# Substitutions in an antibody Fv modelled against an HNH nuclease domain

The target was an HNH nuclease domain-containing protein from Bacillales, possibly just one domain of it. Its binding site combined loops and helices, with hydrophobic side chains flanked by basic ones.

Target sequence: MKRERNLIVEHHFNEWTELLKKHDNICFYCGVRMTKTPGIKQRTRDHMIPISKGGSDKIENIVPACRSCNSKKGKLTFDEFLEKIGKVKPIIKQYH

Starting Fv: VH: QVQLVQSGGGVVQPGRSLKLSCLASGYLDDDDWLNWVKQRPGRGLEWIGRILWDDGELHYNQDFKDRFTISRDKSKNTLYLQMNSLRPEDTAVYYCARFVIVAIVDWGQGTLVTVSS VL: DIQMTQSPSTLSASVGDRVTITCKASENVLLLVSWYQQKPGKAPKLLIYGASVLHTGVPSRFSGSGSGTDFTLTISSLQPDDFATYYCGQNYRGRVTFGQGTKVEVK

The two are predicted to dock like this:
Amino acid sequence: MKRERNLIVEHHFNEWTELLKKHDNICFYCGVRMTKTPGIKQRTRDHMIPISKGGSDKIENIVPACRSCNSKKGKLTFDEFLEKIGKVKPIIKQYH
Amino acid sequence: QVQLVQSGGGVVQPGRSLKLSCLASGYLDDDDWLNWVKQRPGRGLEWIGRILWDDGELHYNQDFKDRFTISRDKSKNTLYLQMNSLRPEDTAVYYCARFVIVAIVDWGQGTLVTVSS
Amino acid sequence: DIQMTQSPSTLSASVGDRVTITCKASENVLLLVSWYQQKPGKAPKLLIYGASVLHTGVPSRFSGSGSGTDFTLTISSLQPDDFATYYCGQNYRGRVTFGQGTKVEVK
């Protein structure tokens, strides 16, 4: 899988760096100031639609998220995650 | 469910200080943000700032940062707003509010502060 | 700071009307907009988050749409309980700003 994931990498590191700058290194979901150090504030790449559910690795499907939010989201889609935190019936939505 | 119960308001003279309290009656997650929101009579909502329940990370509206300090005491399950050098324009209802990931979900009942000579 | 400009400031409507309230952000705030309802003497309450997701217990006549800078709250058929003031709020980059509010009142 790791070798297969390398073959499906669809965004450049500079796109990720620009996304982080655009978000001012703040978690897309909870707004915490993220860090490189391990912990709940550690920054991660979150796939809004998980790769396991057919999401792409292109930058349009990536948001910067802290480890706490990414772990809570797990393999949920963006709409499923918002429902979990809001306790509202899911609404299928276009991502980016 | 988290219920937010506020206290500490009242009438004070300009230049004085006041500390507002907001008691949470339920479990707060480490990644909950607790907010203060100001609403002047007949006016809209104005965000003051918030504190992360976990480690006390603070975010402020710059208009309030000089005179207002947000803190929390995890052992008392309580959020505080310290207001210094109060002015007549600080006369308002102050709400505490719980931010859960992407939205403010729970609001306290509000505390009236009146600053008048 | 990101400014949220609500329109209209006041809206007169009758029961059964379709009501539309708009909010414009001064910068791209992605999907990070919530809508709140407030009645006189009461705290605000959450209606919609993530631009379009209904909060638990909110009637389906409420809907939200938009992304980026332009957002809309719609009440498909206004009910007596819906006369209130409505606020949009954004929370992009850990800073919260609200629109100035829209009062929906009896025509």

Each chain is numbered sequentially. All structures were computed, and every outcome describes a prediction about binding rather than a measurement.

Initially, the heavy chain covered target Y29–R33 and formed salt bridges with target R33, K41 and K72. The light chain lay against target H23, F28, F78 and L82. Each mutant was built on, and compared with, the best design so far, called the template.

## Heavy-chain A103R + light-chain T56I

This pair was predicted to be strongly beneficial and became the template. Heavy-chain A103 had lacked steady contact, whereas arginine reached target I85, packing against it and hydrogen-bonding to its backbone. Light-chain I56 gave up threonine's hydrogen bonds to the target G86 and K87 backbone. The pose also shifted, and neither substitution could be credited alone.

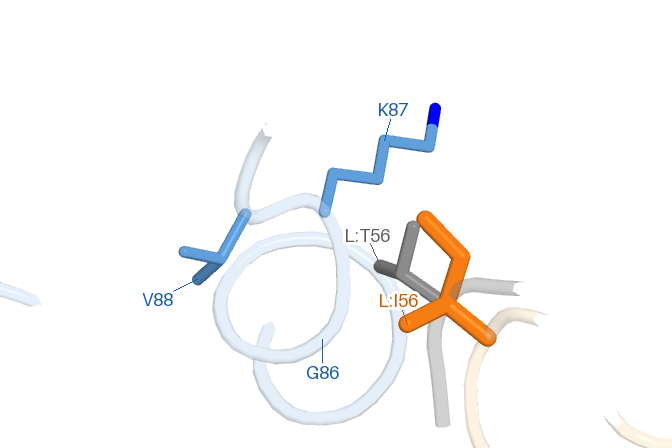
Light-chain T56I near target G86, K87 and V88, with the old side chain gray, the new orange and target residues blue. In every panel, a dashed line is a polar contact in that particular model; the description keeps to bonds found in a majority of the models.

## Light-chain L32T

L32T was computed to be unfavorable. Both side chains touched target F28, but the smaller, more polar threonine probably covered the ring less well.

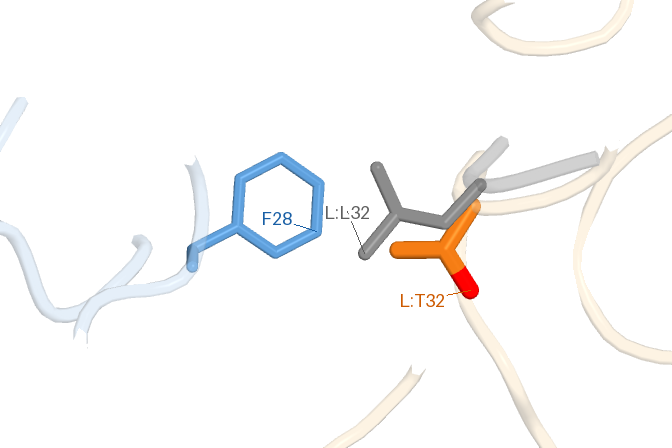
Light-chain L32T beside target F28.

## Heavy-chain L58R

The L58R mutant underperformed in silico. Leucine's backbone hydrogen bond to target R33 disappeared, and arginine found no steady partner. Added positive charge may have suited this basic region poorly.

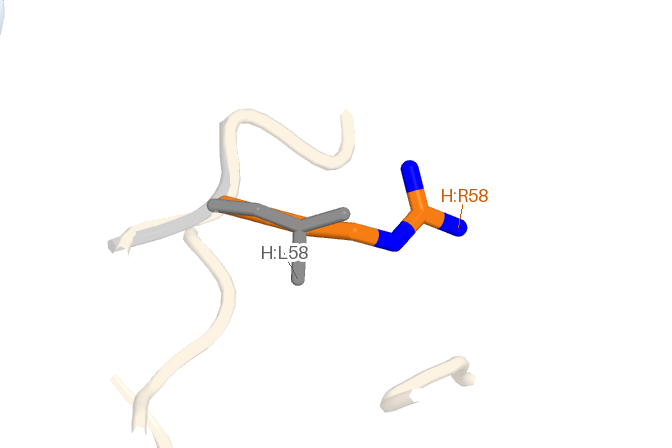
Heavy-chain L58R, with no target residue close enough to draw.

## Heavy-chain W33I

W33I was predicted to be harmful. Tryptophan had hydrogen-bonded to the target C30 backbone and rested on G31 and V32. Isoleucine only packed against C30, suggesting that this loop favored a broad ring with a hydrogen-bond donor.

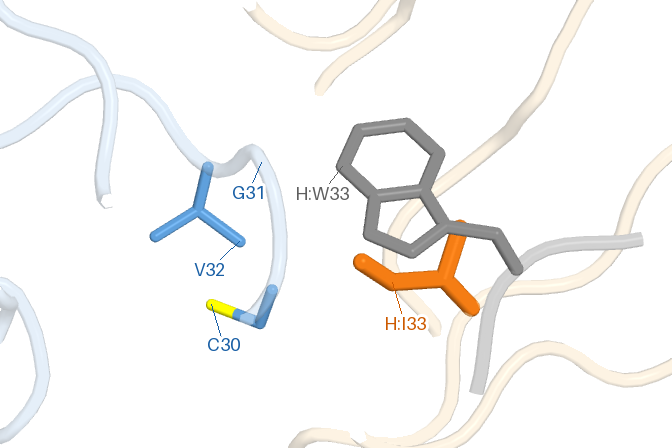
Heavy-chain W33I beside target C30, G31 and V32.

## Heavy-chain R50L + light-chain Y49M

Together, these were predicted to be severely damaging. Light-chain Y49 had packed against target L82 and hydrogen-bonded to the L82 and G86 backbone; methionine, lacking the hydroxyl, merely touched G86. Heavy-chain position 50 lost its faint contact with target C30 and G31, and the pose moved. Either substitution could have been responsible.

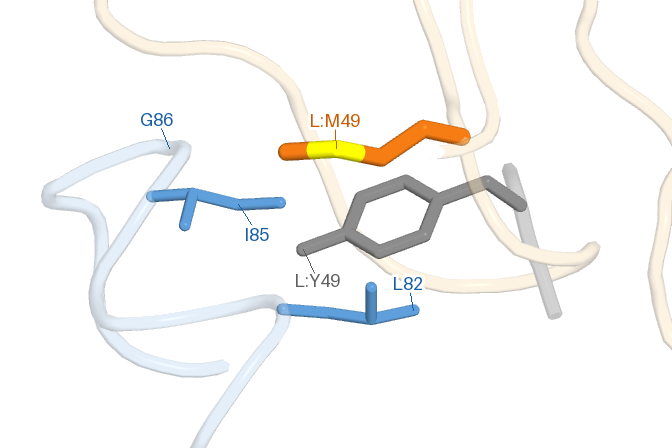
Light-chain Y49M near target L82, I85 and G86.

## Light-chain R93K + G94L

This mutant underperformed badly in silico. Arginine had hydrogen-bonded to the target K22 backbone and leaned on H23, while lysine only grazed K22. Leucine added packing against target I26, but the pair still carried a large net cost.

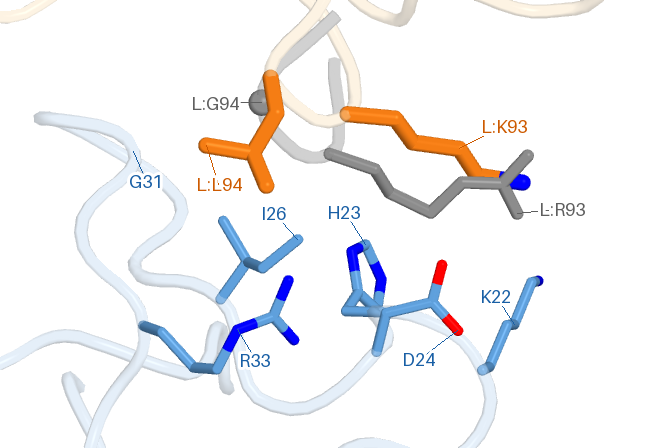
Light-chain R93K + G94L near target K22, H23, D24, I26 and R33.

## Heavy-chain V102Y

V102Y was computed to be highly unfavorable. Valine had nestled against target Y29, with a hydrogen bond joining their backbones. Tyrosine instead met target T77 in a different pose, presumably because the original space could not hold its ring.

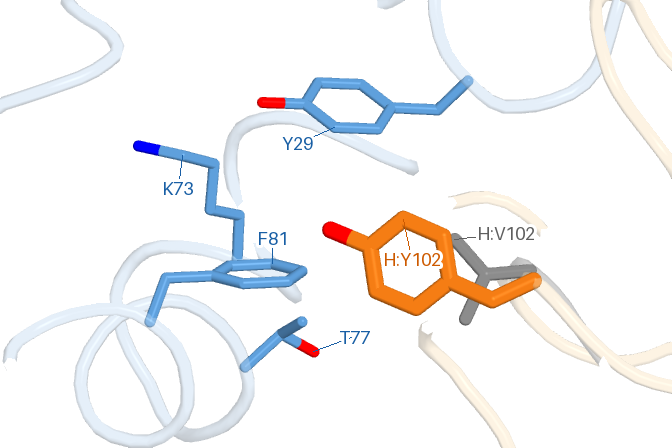
Heavy-chain V102Y with target Y29, K73, T77 and F81, the template overlaid on the mutant's pose.

## Heavy-chain G56D + L58I

The pair was predicted to be neutral, and the template was kept. Neither new residue contacted the target steadily. Position 58 again lost its backbone bond to target R33, so that loss alone was unlikely to explain L58R. Heavy-chain E57 also lost its salt bridge to target K41 without evident net cost.

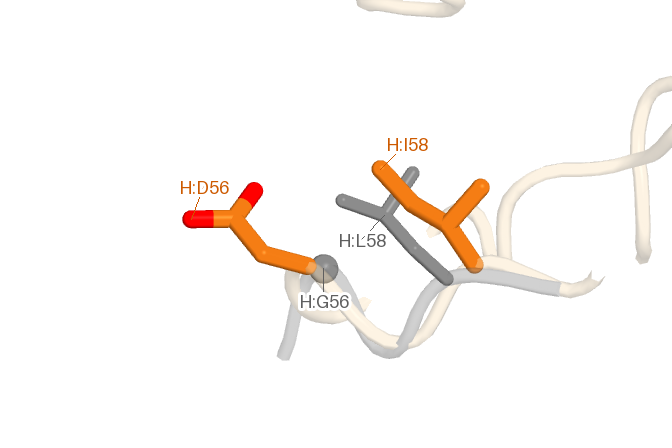
Heavy-chain G56D + L58I, with no target residue close enough to draw.

## Heavy-chain R50S

R50S was predicted to be strongly deleterious, and the complex could not be modelled with confidence. Arginine had only brushed target C30 and G31, too little to explain the result. It may have supported neighboring binder loops.

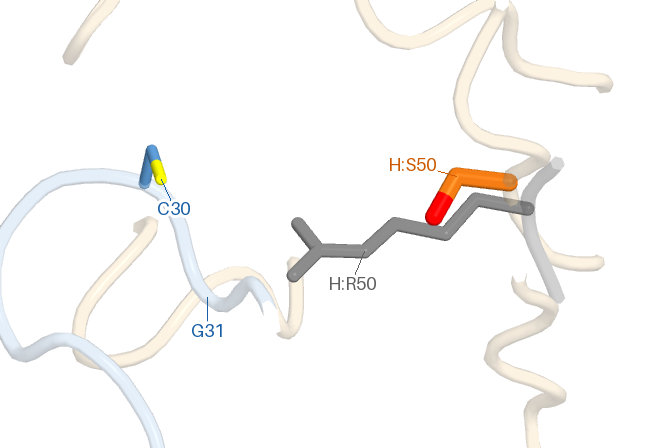
Heavy-chain R50S near target C30 and G31.

## Light-chain Y92F

The Y92F mutant outperformed the template in silico and replaced it. Phenylalanine kept the packing against target H23 but dropped tyrosine's hydrogen bond to it. Perhaps that bond had not repaid the cost of stripping water from the hydroxyl.

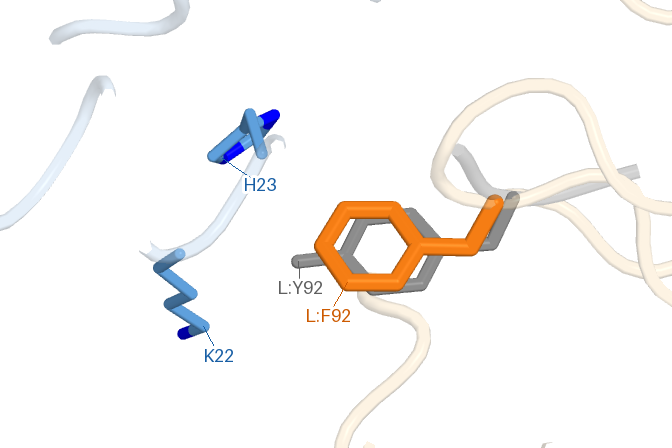
Light-chain Y92F beside target K22 and H23.

## Light-chain V53L + R93H

These substitutions were predicted to be very harmful. Leucine extended valine's contact with target L82 to E83. Histidine kept the bond to the target K22 backbone and the H23 contact, but no longer packed against K22 or D24. Arginine's reach may have mattered, although leucine's share was unknown.

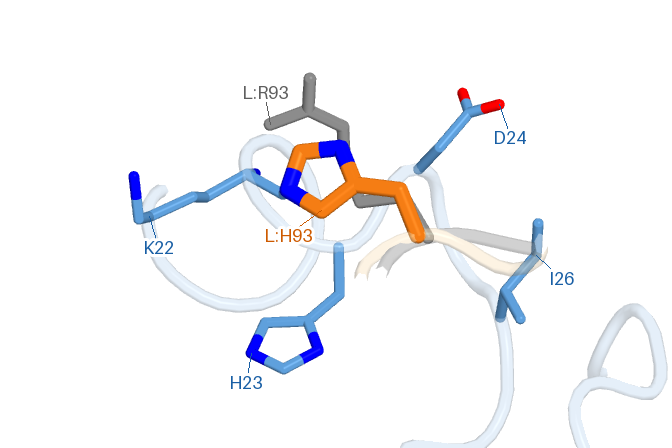
Light-chain R93H near target K22, H23, D24 and I26.

## Heavy-chain D29F + light-chain L30D

This combination was predicted to be advantageous and was carried forward. Heavy-chain position 29 had no steady target contact before or after, and light-chain D30 touched target F28 as leucine had. Heavy-chain V102 gained packing against target L82, but the contacts did not clearly explain the improvement or assign it to either substitution.

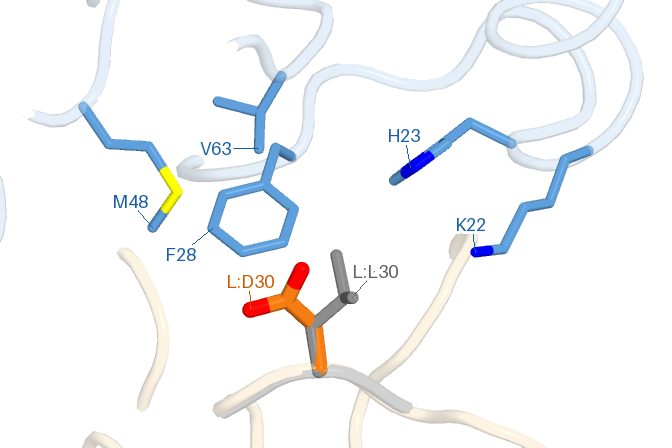
Light-chain L30D near target K22, H23, F28, M48 and V63.

## Heavy-chain R103F + light-chain R93K

The pair was computed to be highly unfavorable. Phenylalanine, whose ring cannot donate a hydrogen bond, lost both the bond and the packing at target I85. Light-chain K93 still touched target H23 and D24. The pose shifted, and heavy-chain contacts with target C30, V32 and F81 were lost.

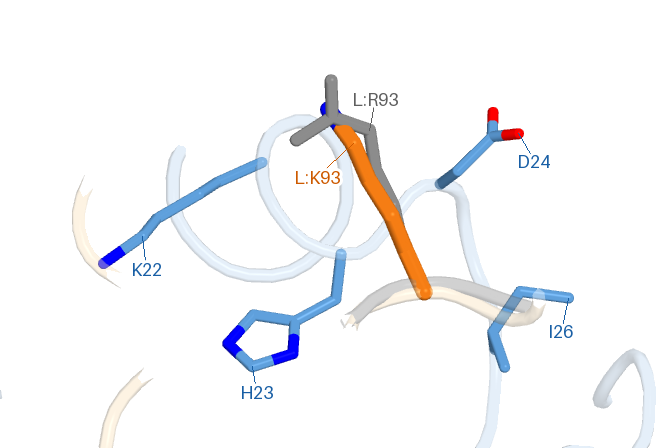
Light-chain R93K near target K22, H23, D24 and I26.

## Heavy-chain R103K + light-chain L31N

This mutant fell far short of the template in silico. Lysine preserved the bond to the target I85 backbone but not the packing. Asparagine still touched target F78, placing a polar amide where leucine had met the ring. Poorer nonpolar contact at either position was a plausible cause.

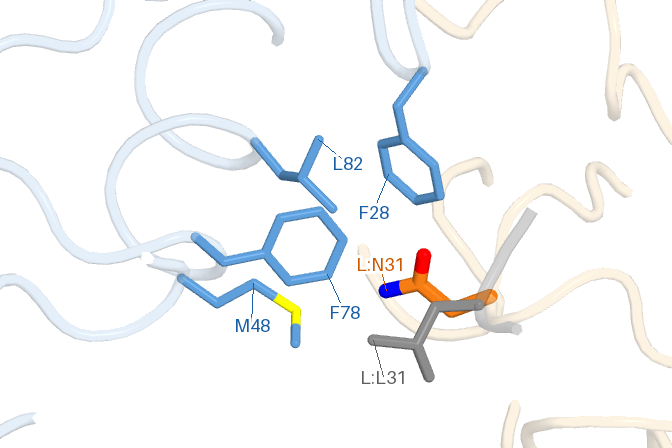
Light-chain L31N near target F28, M48, F78 and L82.

## Heavy-chain F99G + light-chain L32I

These were predicted to be severely damaging. Glycine removed the ring that had rested on target C30, and isoleucine lost leucine's contact with target F28. The pose shifted, breaking the salt bridge between heavy-chain D31 and target K72. A cavity or a looser loop could have contributed.

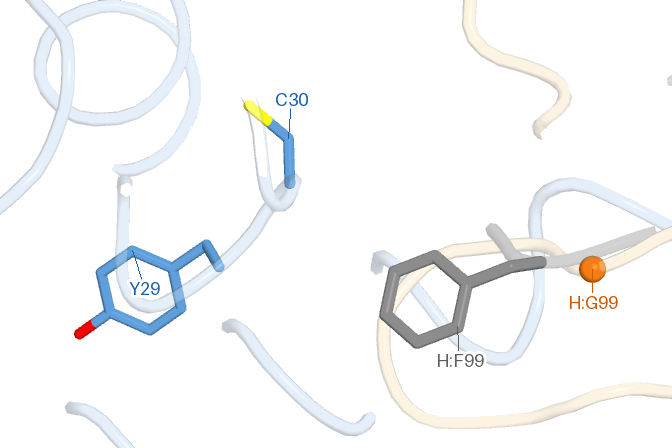
Heavy-chain F99G beside target Y29 and C30.

## Light-chain L32I + R93A

The double substitution was predicted to be deleterious. Here isoleucine retained the contact with target F28, while alanine touched target H23 but not D24. Losing a positive charge beside that aspartate may have contributed, as may isoleucine's different branching.

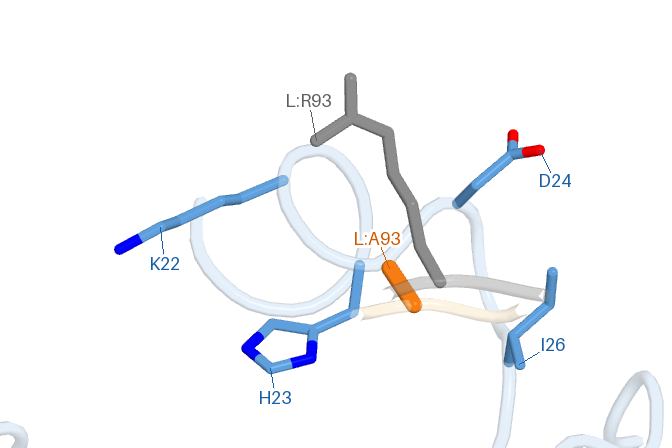
Light-chain R93A near target K22, H23, D24 and I26.

## Heavy-chain D31W + light-chain R93E

This pair was computed to be strongly unfavorable and yielded no reliable pose. Tryptophan could not reproduce aspartate's salt bridge to target K72, and glutamate reversed a charge that had lain beside target D24. Either could have disrupted recognition.

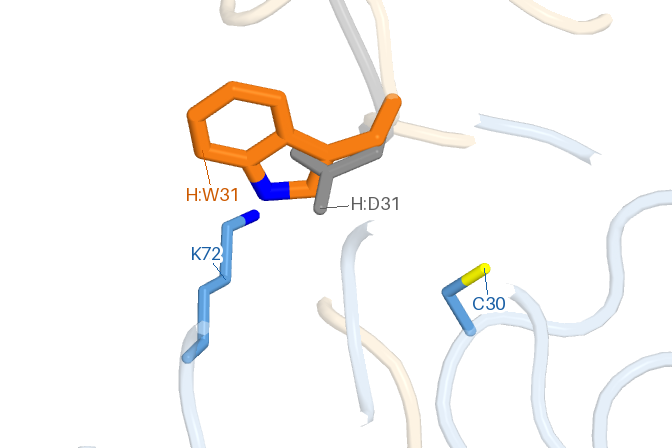
Heavy-chain D31W with target C30 and K72, the mutant overlaid on the template's pose.

## What the predictions favored

The best design carried heavy-chain D29F + A103R and light-chain L30D + T56I + Y92F. It far outperformed the starting Fv in silico, with a confidently modelled interface.

Final Fv: VH: QVQLVQSGGGVVQPGRSLKLSCLASGYLFDDDWLNWVKQRPGRGLEWIGRILWDDGELHYNQDFKDRFTISRDKSKNTLYLQMNSLRPEDTAVYYCARFVIVRIVDWGQGTLVTVSS VL: DIQMTQSPSTLSASVGDRVTITCKASENVDLLVSWYQQKPGKAPKLLIYGASVLHIGVPSRFSGSGSGTDFTLTISSLQPDDFATYYCGQNFRGRVTFGQGTKVEVK

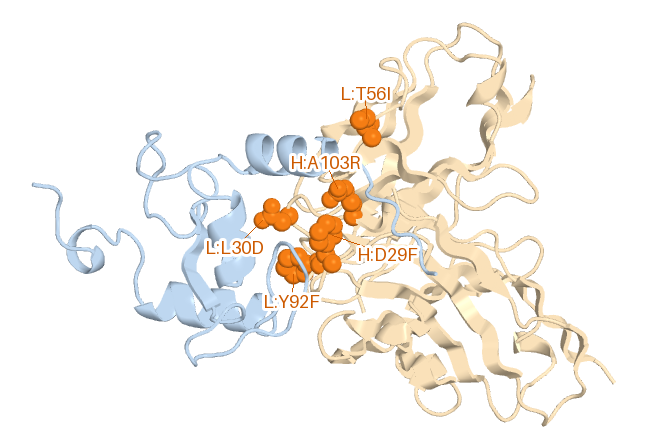
The final complex, with the target pale blue, the binder pale orange and side chains that differ from the start as orange spheres.

Against the target Y29–V32 loop, the predictions favored aromatic heavy-chain W33 and F99 and compact V102, with I101 bridging target Y29, F81 and I85. In the light chain, leucines at 31 and 32 met target F78 and F28, Y49 met target L82, and phenylalanine outdid tyrosine at 92, against target H23.

Around this core, heavy-chain D31, D55 and E57 supplied carboxylates for target K72, K41 and R33, and heavy-chain R103 reached target I85. Arginine also appeared preferable at heavy-chain 50, despite little contact, and at light-chain 93, although the latter was never changed alone.

The predictions argued against a bulky ring at heavy-chain 102, small replacements at heavy-chain 33 or 50, arginine at heavy-chain 58 and threonine at light-chain 32. Overall, they favored closely fitting nonpolar side chains at the center and complementary charges at the rim.